# Substitutions in an antibody Fv designed against ribosomal protein uL18

Target, the bacterial large ribosomal subunit protein uL18: MKHTKTEKRERRKMHIRKNLNGTSVKPRVFVFKSNKYFYAGVADDEKSIVLMSKMVHKKEEDIVKMAKTFASDLKKKKIEVAVFDRSGYRYHGLIAAFADELRNNGIKI

Starting Fv: VH: QVQLVQSGAEVKKPGSSVKVSCKASGYTFPFSTTSWVRQAPGQGLEYLGIIYWVIGITNYNEKFKGRVTITADKSTSTAYMELSSLRSEDTAVYYCARKYMPPEDSDDDILVWGQGTMVTVSS VL: DVVMTQSPLSLPVTLGQPASISCRSSQSVVNFDGNNALYWFQQRPGQSPRRLIYKASNRDSGVPDRFSGSGSGTDFTLKISRVEAEDVGVYYCMQSTQYPLTFGQGTKLEIK

Predicted complex (target, then binder):
């Protein structure tokens, strides 16, 4: 069954509102991990831009260091609140370590 | 070591569409981008849009009023740019450029350009 | 949109002499992380563009040290300390602090 143009538009609106959206003042912090690497980035979804991103080895010490850098850069722009997008990963392990370190450095997520 | 190979030159009529491919060879990191830039004969460089491969974020230059669509096929390491409702002023060489950061937490990124694809729009 | 203005647009230079190209942006191109999101590209005749300088002053891999970039905020300069025949081409500055990415008009460097 094919949805009408109006129905597709409303579904996209609802999808956007349910999804984690970032702005310049409240950006979206997202993560991704592979076998060897941990990736994180900061997005302004209104402008469709990634403000910063970094890849480190998948080790807790490197991930914590990266989180400190991200928090510092956010604070330089007077951004203290962000939307955390765990990108479908469970909130534990390295994902939690990254997010907890952002909080420890003053970023409300 | 990454090389970008673009599809061949095309001659198109006004009102039609063109889809240019940009295939990467060699290993590419998941966290990379592909940008599309064009250059009309004797003119400067003009941004069309970008795609972030892992997260699927796209951005298009609003100057083209939605005529540009950029997609990526991860299984073939190929990005595509489609320009619809072609006009004579769309005659240009179209370039793809891929940016990625090597591992080891470097500040340096690597930027590679395709060879360009000539698109000619004429009656 | 951030407007990038280059000067001069045509730059005839004697071999071995220095060359200087100015790029001015209509607003600050300081990125979120504090770096200048300002880049210089070279396009030799018949070739794809090549990045020379990233983040205002860093040479890309394989770029000769006779090329240098400087400046911050809105005013930037690309210098070639001694022009060689292979430097003939068009030079573009570009900003990436916000979309759309925008280029200067280009500076055509030629040997007189």
């Amino acid at each position: 069954m094919k949805h009408t143009k109006t129905e597709k538009r409303e579904r996209r609106k609802m999808h956007i509102r349910k999804n984690l959206n970032g702005t310049s003042v409240k950006p979206r912090v997202f993560v991704f991990k592979s076998n060897k690497y941990f990736y994180a980035g900061v997005a302004d979804d209104e402008k469709s831009i990634v403000l910063m991103s970094k890849m480190v080895h998948k080790k807790e010490e490197d991930i914590v260091k990266m989180a400190k850098t991200f928090a510092s850069d956010l604070k330089k722009k007077k951004i203290e609140v962000a939307v955390f997008d765990r990108s479908g990963y469970r909130y534990h392990g390295l994902i939690a370590a990254f997010a907890d370190e952002l909080r420890n450095n003053g970023i409300k997520i | 070591q990454v090389q970008l190979v673009q599809s061949g030159a095309e001659v198109k009529k006004p009102g039609s569409s063109v889809k240019v491919s940009c295939k990467a060879s060699g290993y590419t990191f998941p966290f990379s981008t592909t940008s599309w830039v064009r250059q009309a004969p004797g003119q400067g460089l003009e941004y069309l849009g970008i795609i972030y491969w892992v997260i699927g974020i796209t951005n298009y230059n609003e100057k083209f009023k939605g005529r540009v669509t950029i997609t990526a096929d991860k299984s073939t390491s190929t990005a595509y740019m489609e320009l619809s409702s072609l006009r004579s002023e769309d005659t240009a060489v179209y370039y793809c450029a891929r940016k990625y950061m090597p591992p080891e937490d470097s500040d340096d990124d690597i930027l590679v350009w395709g060879q360009g694809t000539m698109v000619t729009v004429s009656s | 949109d951030v407007v990038m203005t280059q000067s001069p647009l045509s730059l005839p230079v004697t071999l071995g002499q220095p060359a200087s190209i100015s790029c001015r942006s209509s607003q600050s191109v300081v990125n979120f992380d504090g770096n200048n999101a300002l880049y210089w590209f070279q396009q030799r005749p018949g070739q794809s563009p090549r990045r020379l300088i990233y983040k205002a002053s860093n040479r890309d891999s394989g770029v000769p040290d006779r090329f240098s970039g400087s400046g911050s905020g809105t005013d930037f300069t690309l210098k070639i300390s001694r022009v060689e025949a292979e430097d003939v081409g068009v030079y573009y500055c570009m900003q990436s602090t916000q979309y759309p990415l925008t280029f200067g008009q280009g500076t055509k460097l030629e040997i007189k």

The site consists mainly of target β-strands, with a helix at one side. In the starting design, VH F31, V54, I55 and P103 meet an aromatic patch formed by target F30, F32, Y37 and Y39. VH Y52, I57 and N59, together with VL Y99, lie along target K47 to V50, while VL F32 sits between strand and helix.

All structures and binding changes described here are computed predictions, not measurements. Binder residues are labelled VH or VL and numbered sequentially along each chain. Each mutant is made from and compared with the reference, meaning the best design so far.

1. The binder bearing VL Y99F is predicted to perform far worse than the reference. In CDR-L3, the tyrosine rests against target I49. Phenylalanine keeps the ring and lacks only the hydroxyl, yet the mutant cannot be placed reliably on the target. The hydroxyl may therefore matter, although the packing contact does not show why. VL Y99 stays.

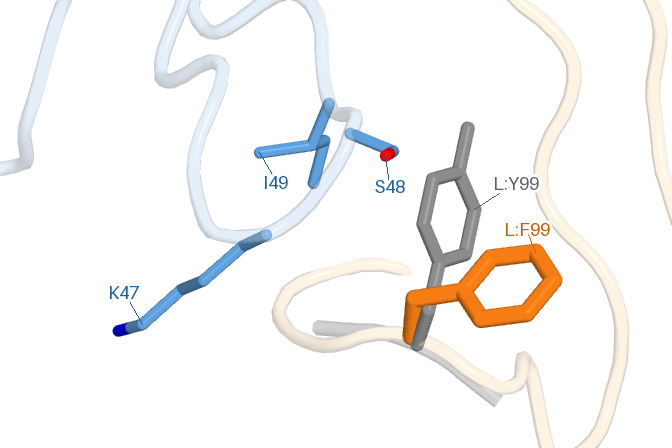
VL Y99F is laid onto the earlier pose beside target K47, S48 and I49, with the old side chain gray, the new one orange and target residues blue. Throughout, dashed lines are the polar contacts of just the one model drawn; a bond that most other predictions lack is treated as absent in the text.

2. Should the binder carry VH Y52E, its predicted affinity falls sharply. This CDR-H2 tyrosine covers target V50, and with glutamate no dependable binding arrangement emerges. A likely reason is that a carboxylate is costly to bury against valine and offers little of the ring's nonpolar surface. The reference is unchanged.

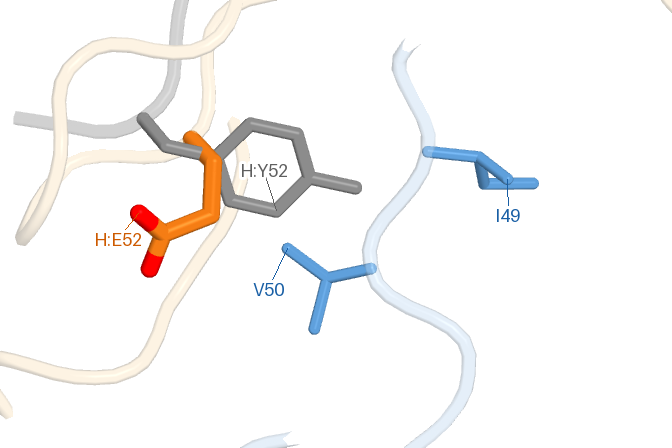
VH Y52E is shown with target I49 and V50.

3. Together, VH V54I and VH N59D are a large predicted loss for binding. In the reference, VH V54 touches target F32, and VH N59 hydrogen-bonds to the backbone of target K47. Isoleucine adds bulk, while aspartate adds charge and removes a hydrogen-bond donor. Either could be disruptive, but the mutant's position is uncertain and the effects cannot be separated. Neither is kept.

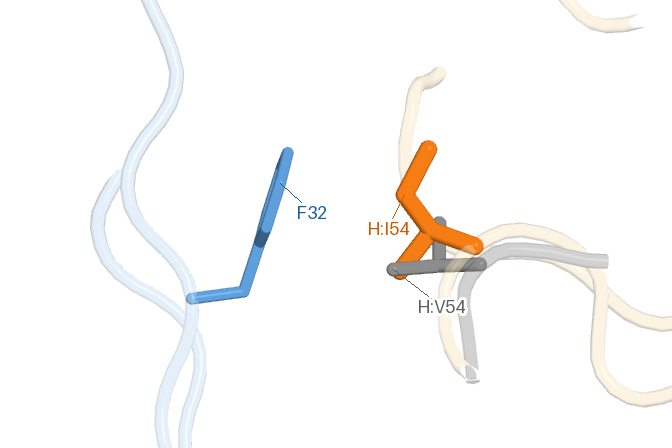
VH V54I is shown with target F32.

4. In the computational screen, VH I55P is predicted to strengthen binding. Both isoleucine and proline lie against target F30, so the gain involves no new partner. Proline restricts backbone rotation and may hold CDR-H2 in a suitable shape while still presenting a nonpolar face to the aromatic ring. This mutant becomes the reference.

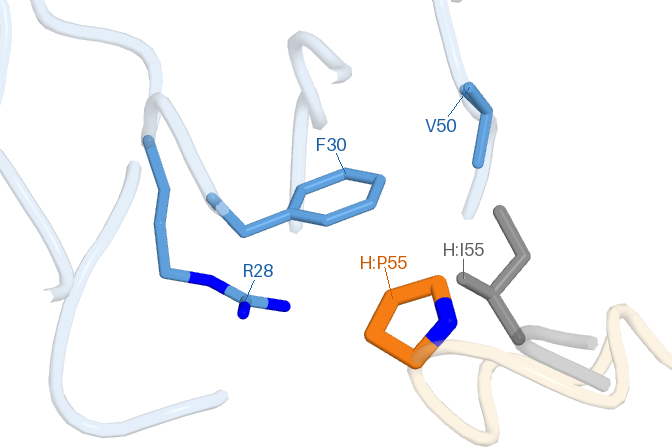
VH I55P is shown with target R28, F30 and V50.

5. Following VH Y52N and VH G56F, the target is expected to be bound far less well than by the reference. Asparagine removes the ring that covers target V50. VH G56 has no consistent target contact, but glycine permits backbone angles that phenylalanine adopts poorly. The mutant yields no trustworthy complex, and either substitution could be responsible. Both are discarded.

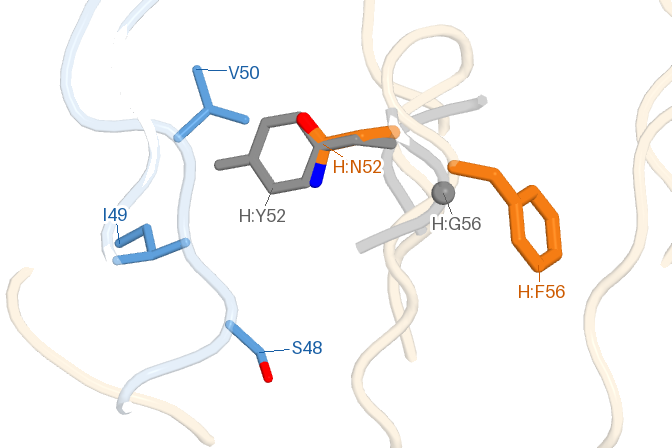
VH Y52N and VH G56F are shown with target S48, I49 and V50.

6. The binder bearing VH I57L is predicted to underperform the reference. Isoleucine in this CDR-H2 position rests on target S48; leucine keeps that contact and also reaches target I49. The residues are isomers, so the loss suggests that side-chain shape matters more here than the added reach. VH I57 is retained.

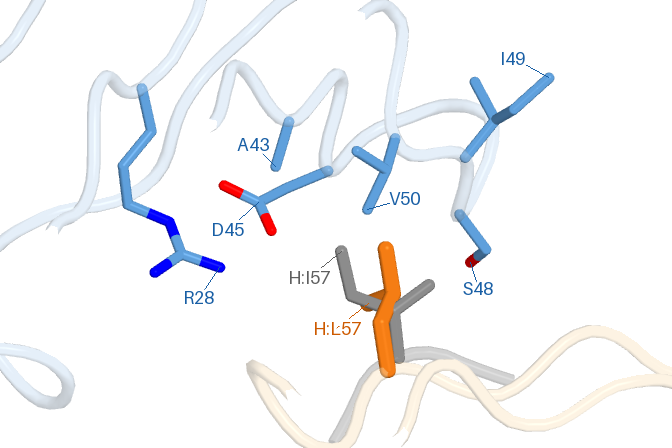
VH I57L is shown among target R28, D45, S48 and I49.

7. Should the binder carry VH I57Y, its modelled affinity drops steeply. Tyrosine extends the packing from target S48 to D45 and I49, and hydrogen-bonds to target R28 and D45. However, VH P55 leaves target F30, and VH N59 loses its bond to the target K47 backbone. The larger side chain appears to make its contacts at the expense of its neighbours, and it is not kept.

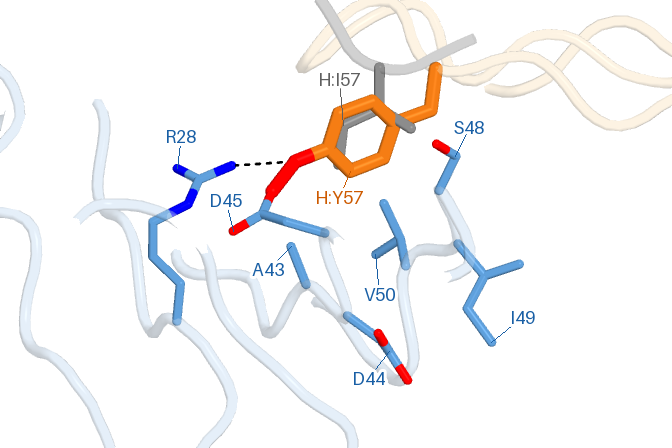
VH I57Y is shown among target R28, D45, S48 and I49.

8. The pair VH I57V and VH T58Q is a large computed loss for binding. Valine still sits on target S48, and glutamine, like the threonine it replaces, only grazes that residue. Elsewhere, VH K74 comes close to target K13, which may cause repulsion between their positive charges. The local contacts do not explain so large a loss, and neither substitution can be blamed alone. The reference stands.

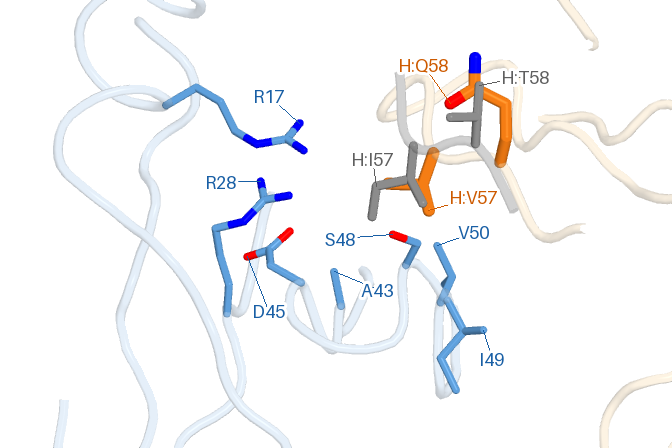
VH I57V and VH T58Q are shown with target residues including R28, D45 and S48.

9. In the computational screen, VH P102G is predicted to leave binding about the same. Whether proline or glycine, this CDR-H3 residue makes only glancing contact with target M55. Tolerance of both a rigid and a flexible residue suggests that the position contributes little directly. With no clear gain, the substitution is not carried forward.

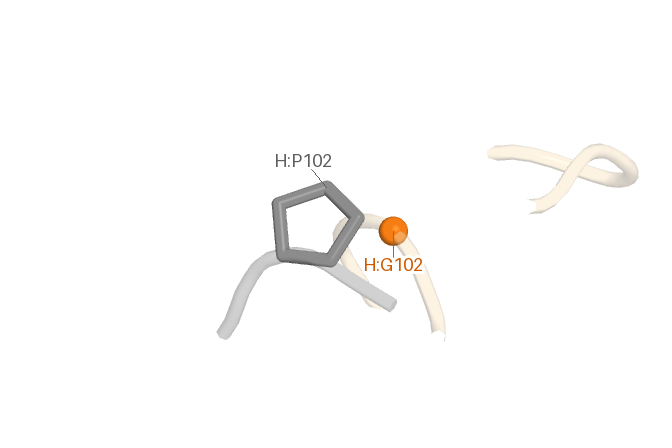
VH P102G is shown with the old binder laid onto the new pose and no target residue near enough to draw.

10. Following VH P102Q and VL D33Q, the target is predicted to be bound better than by the reference. VH Q102 still only brushes target M55. In CDR-L1, VL Q33 now lies against target M52, whereas the aspartate has no stable partner; a longer, neutral side chain plausibly suits methionine better. CDR-H3 also engages more fully, with VH M101 meeting target S53 and K54, and VH P103 meeting target M55. The gain belongs to the pair, and both enter the reference.

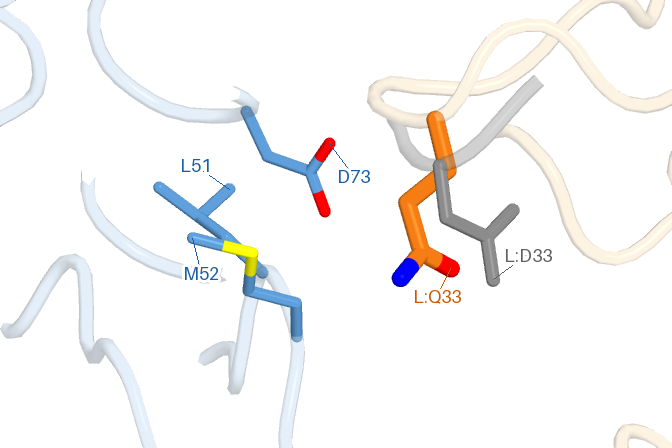
VL D33Q is shown with target L51, M52 and D73.

11. The binder bearing VH P103W is expected to fall short of the reference. Proline nestles against target Y37 and M55, whereas tryptophan, despite its size, merely skims M55. VH F29 also loses target Y37, although VH V54 gains target F30. The compact proline ring probably fits this surface and shapes CDR-H3 in a way that tryptophan cannot. VH P103 stays.

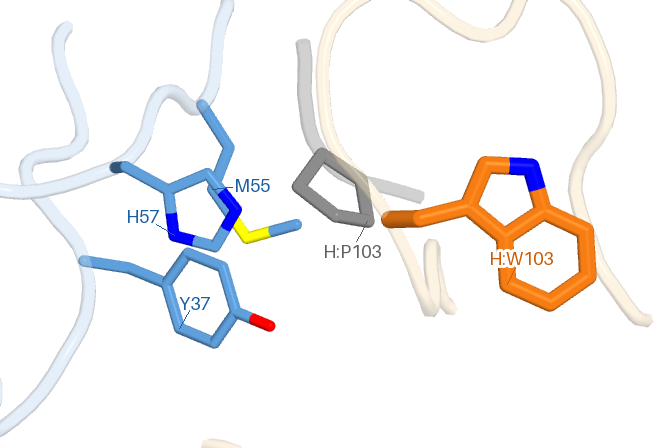
VH P103W is shown with target Y37, M55 and H57.

12. Should the binder carry VH F31L and VH I57T, its predicted affinity falls. In CDR-H1, VH F31 spans target F32, Y39 and M55, and leucine no longer reaches F32. Threonine preserves the contact with target S48 but is more polar than isoleucine, while VH V54 picks up target F30. Lost aromatic packing, added polarity or both may account for the result. Neither substitution is retained.

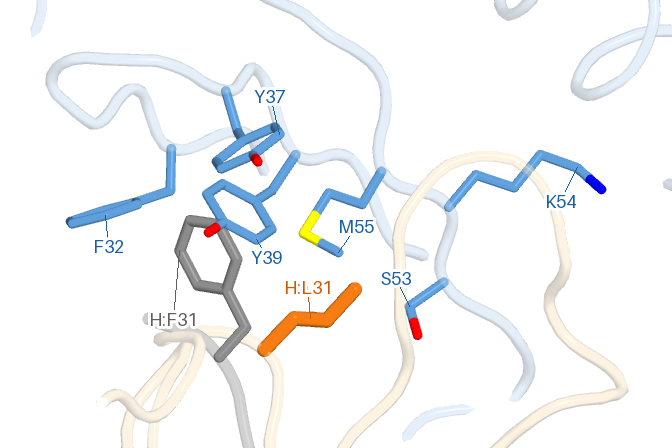
VH F31L is shown among target F32, Y37, Y39 and M55.

13. VH F29S is a predicted gain for binding. The CDR-H1 phenylalanine lies against target Y37 and M55, whereas serine makes no lasting target contact. Meanwhile, VH M101 gains contact with target M55. Removing the ring may relieve crowding and let CDR-H3 settle against the strand, so a contacting residue need not be a helpful one. This mutant becomes the reference.

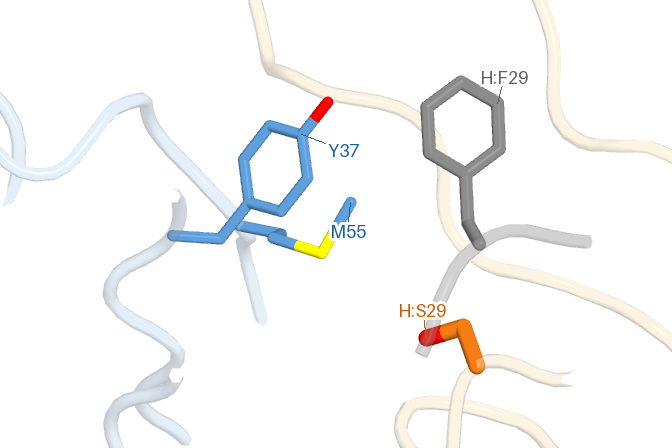
VH F29S is shown with target Y37 and M55.

14. In the computational screen, VH I57R is predicted to weaken binding greatly. Arginine exchanges the contact with target S48 for packing and a salt bridge with target D45, but it also approaches the positively charged target R28. The binder shifts: VH F31 gains target F30 but loses S34 and M55, and the VH V54 backbone loses its hydrogen bond to target Y39. Repulsion and displacement seem to outweigh the salt bridge. VH I57 stays.

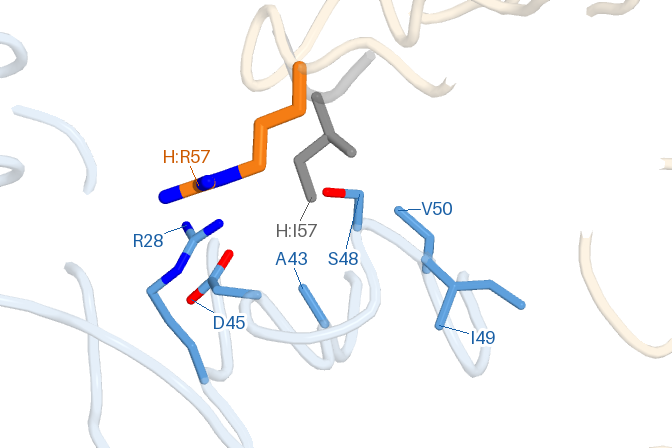
VH I57R is shown among target R28, D45 and S48.

The best design overall is mutant 13, which carries VH F29S, VH I55P, VH P102Q and VL D33Q. It is predicted to bind far better than the starting Fv, and its interface is modelled with confidence.

Final Fv: VH: QVQLVQSGAEVKKPGSSVKVSCKASGYTSPFSTTSWVRQAPGQGLEYLGIIYWVPGITNYNEKFKGRVTITADKSTSTAYMELSSLRSEDTAVYYCARKYMQPEDSDDDILVWGQGTMVTVSS VL: DVVMTQSPLSLPVTLGQPASISCRSSQSVVNFQGNNALYWFQQRPGQSPRRLIYKASNRDSGVPDRFSGSGSGTDFTLKISRVEAEDVGVYYCMQSTQYPLTFGQGTKLEIK

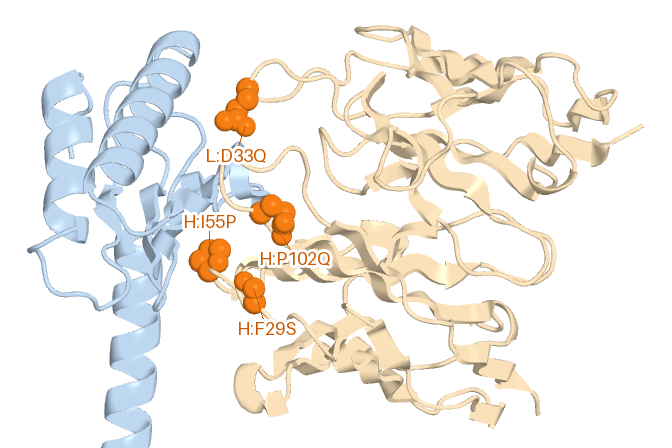
The whole final complex is shown with the target pale blue, the binder pale orange and the side chains that differ from the start as orange spheres.

Against this target, the predictions favor closely fitted nonpolar side chains over the strands. An aromatic VH F31 spans target F32, S34, Y37, Y39 and M55. Around it lie the compact VH V54, P55 and P103 and the flexible VH M101, with a small residue preferred to phenylalanine at VH 29. Along target K47 to V50, the favored residues are tyrosines at VH 52 and VL 99, isoleucine at VH 57 and, less certainly, a hydrogen-bonding asparagine at VH 59.

Toward the helix, VL F32 meets target L51, M52, L74, K77 and I79, although no mutant tests it. Glutamines at VL 33 and VH 102 are favored as a pair, and in the final model VL Q33 also hydrogen-bonds to target D73. The backbones of VH V54 and VH E104 bond to target Y39 and M55, respectively.

The predictions argue against replacing either tyrosine, placing tryptophan at VH 103, or reshaping or enlarging VH 57 to reach target R28 and D45. At that position, new hydrogen bonds or a salt bridge come with the loss of contacts elsewhere and much weaker predicted binding.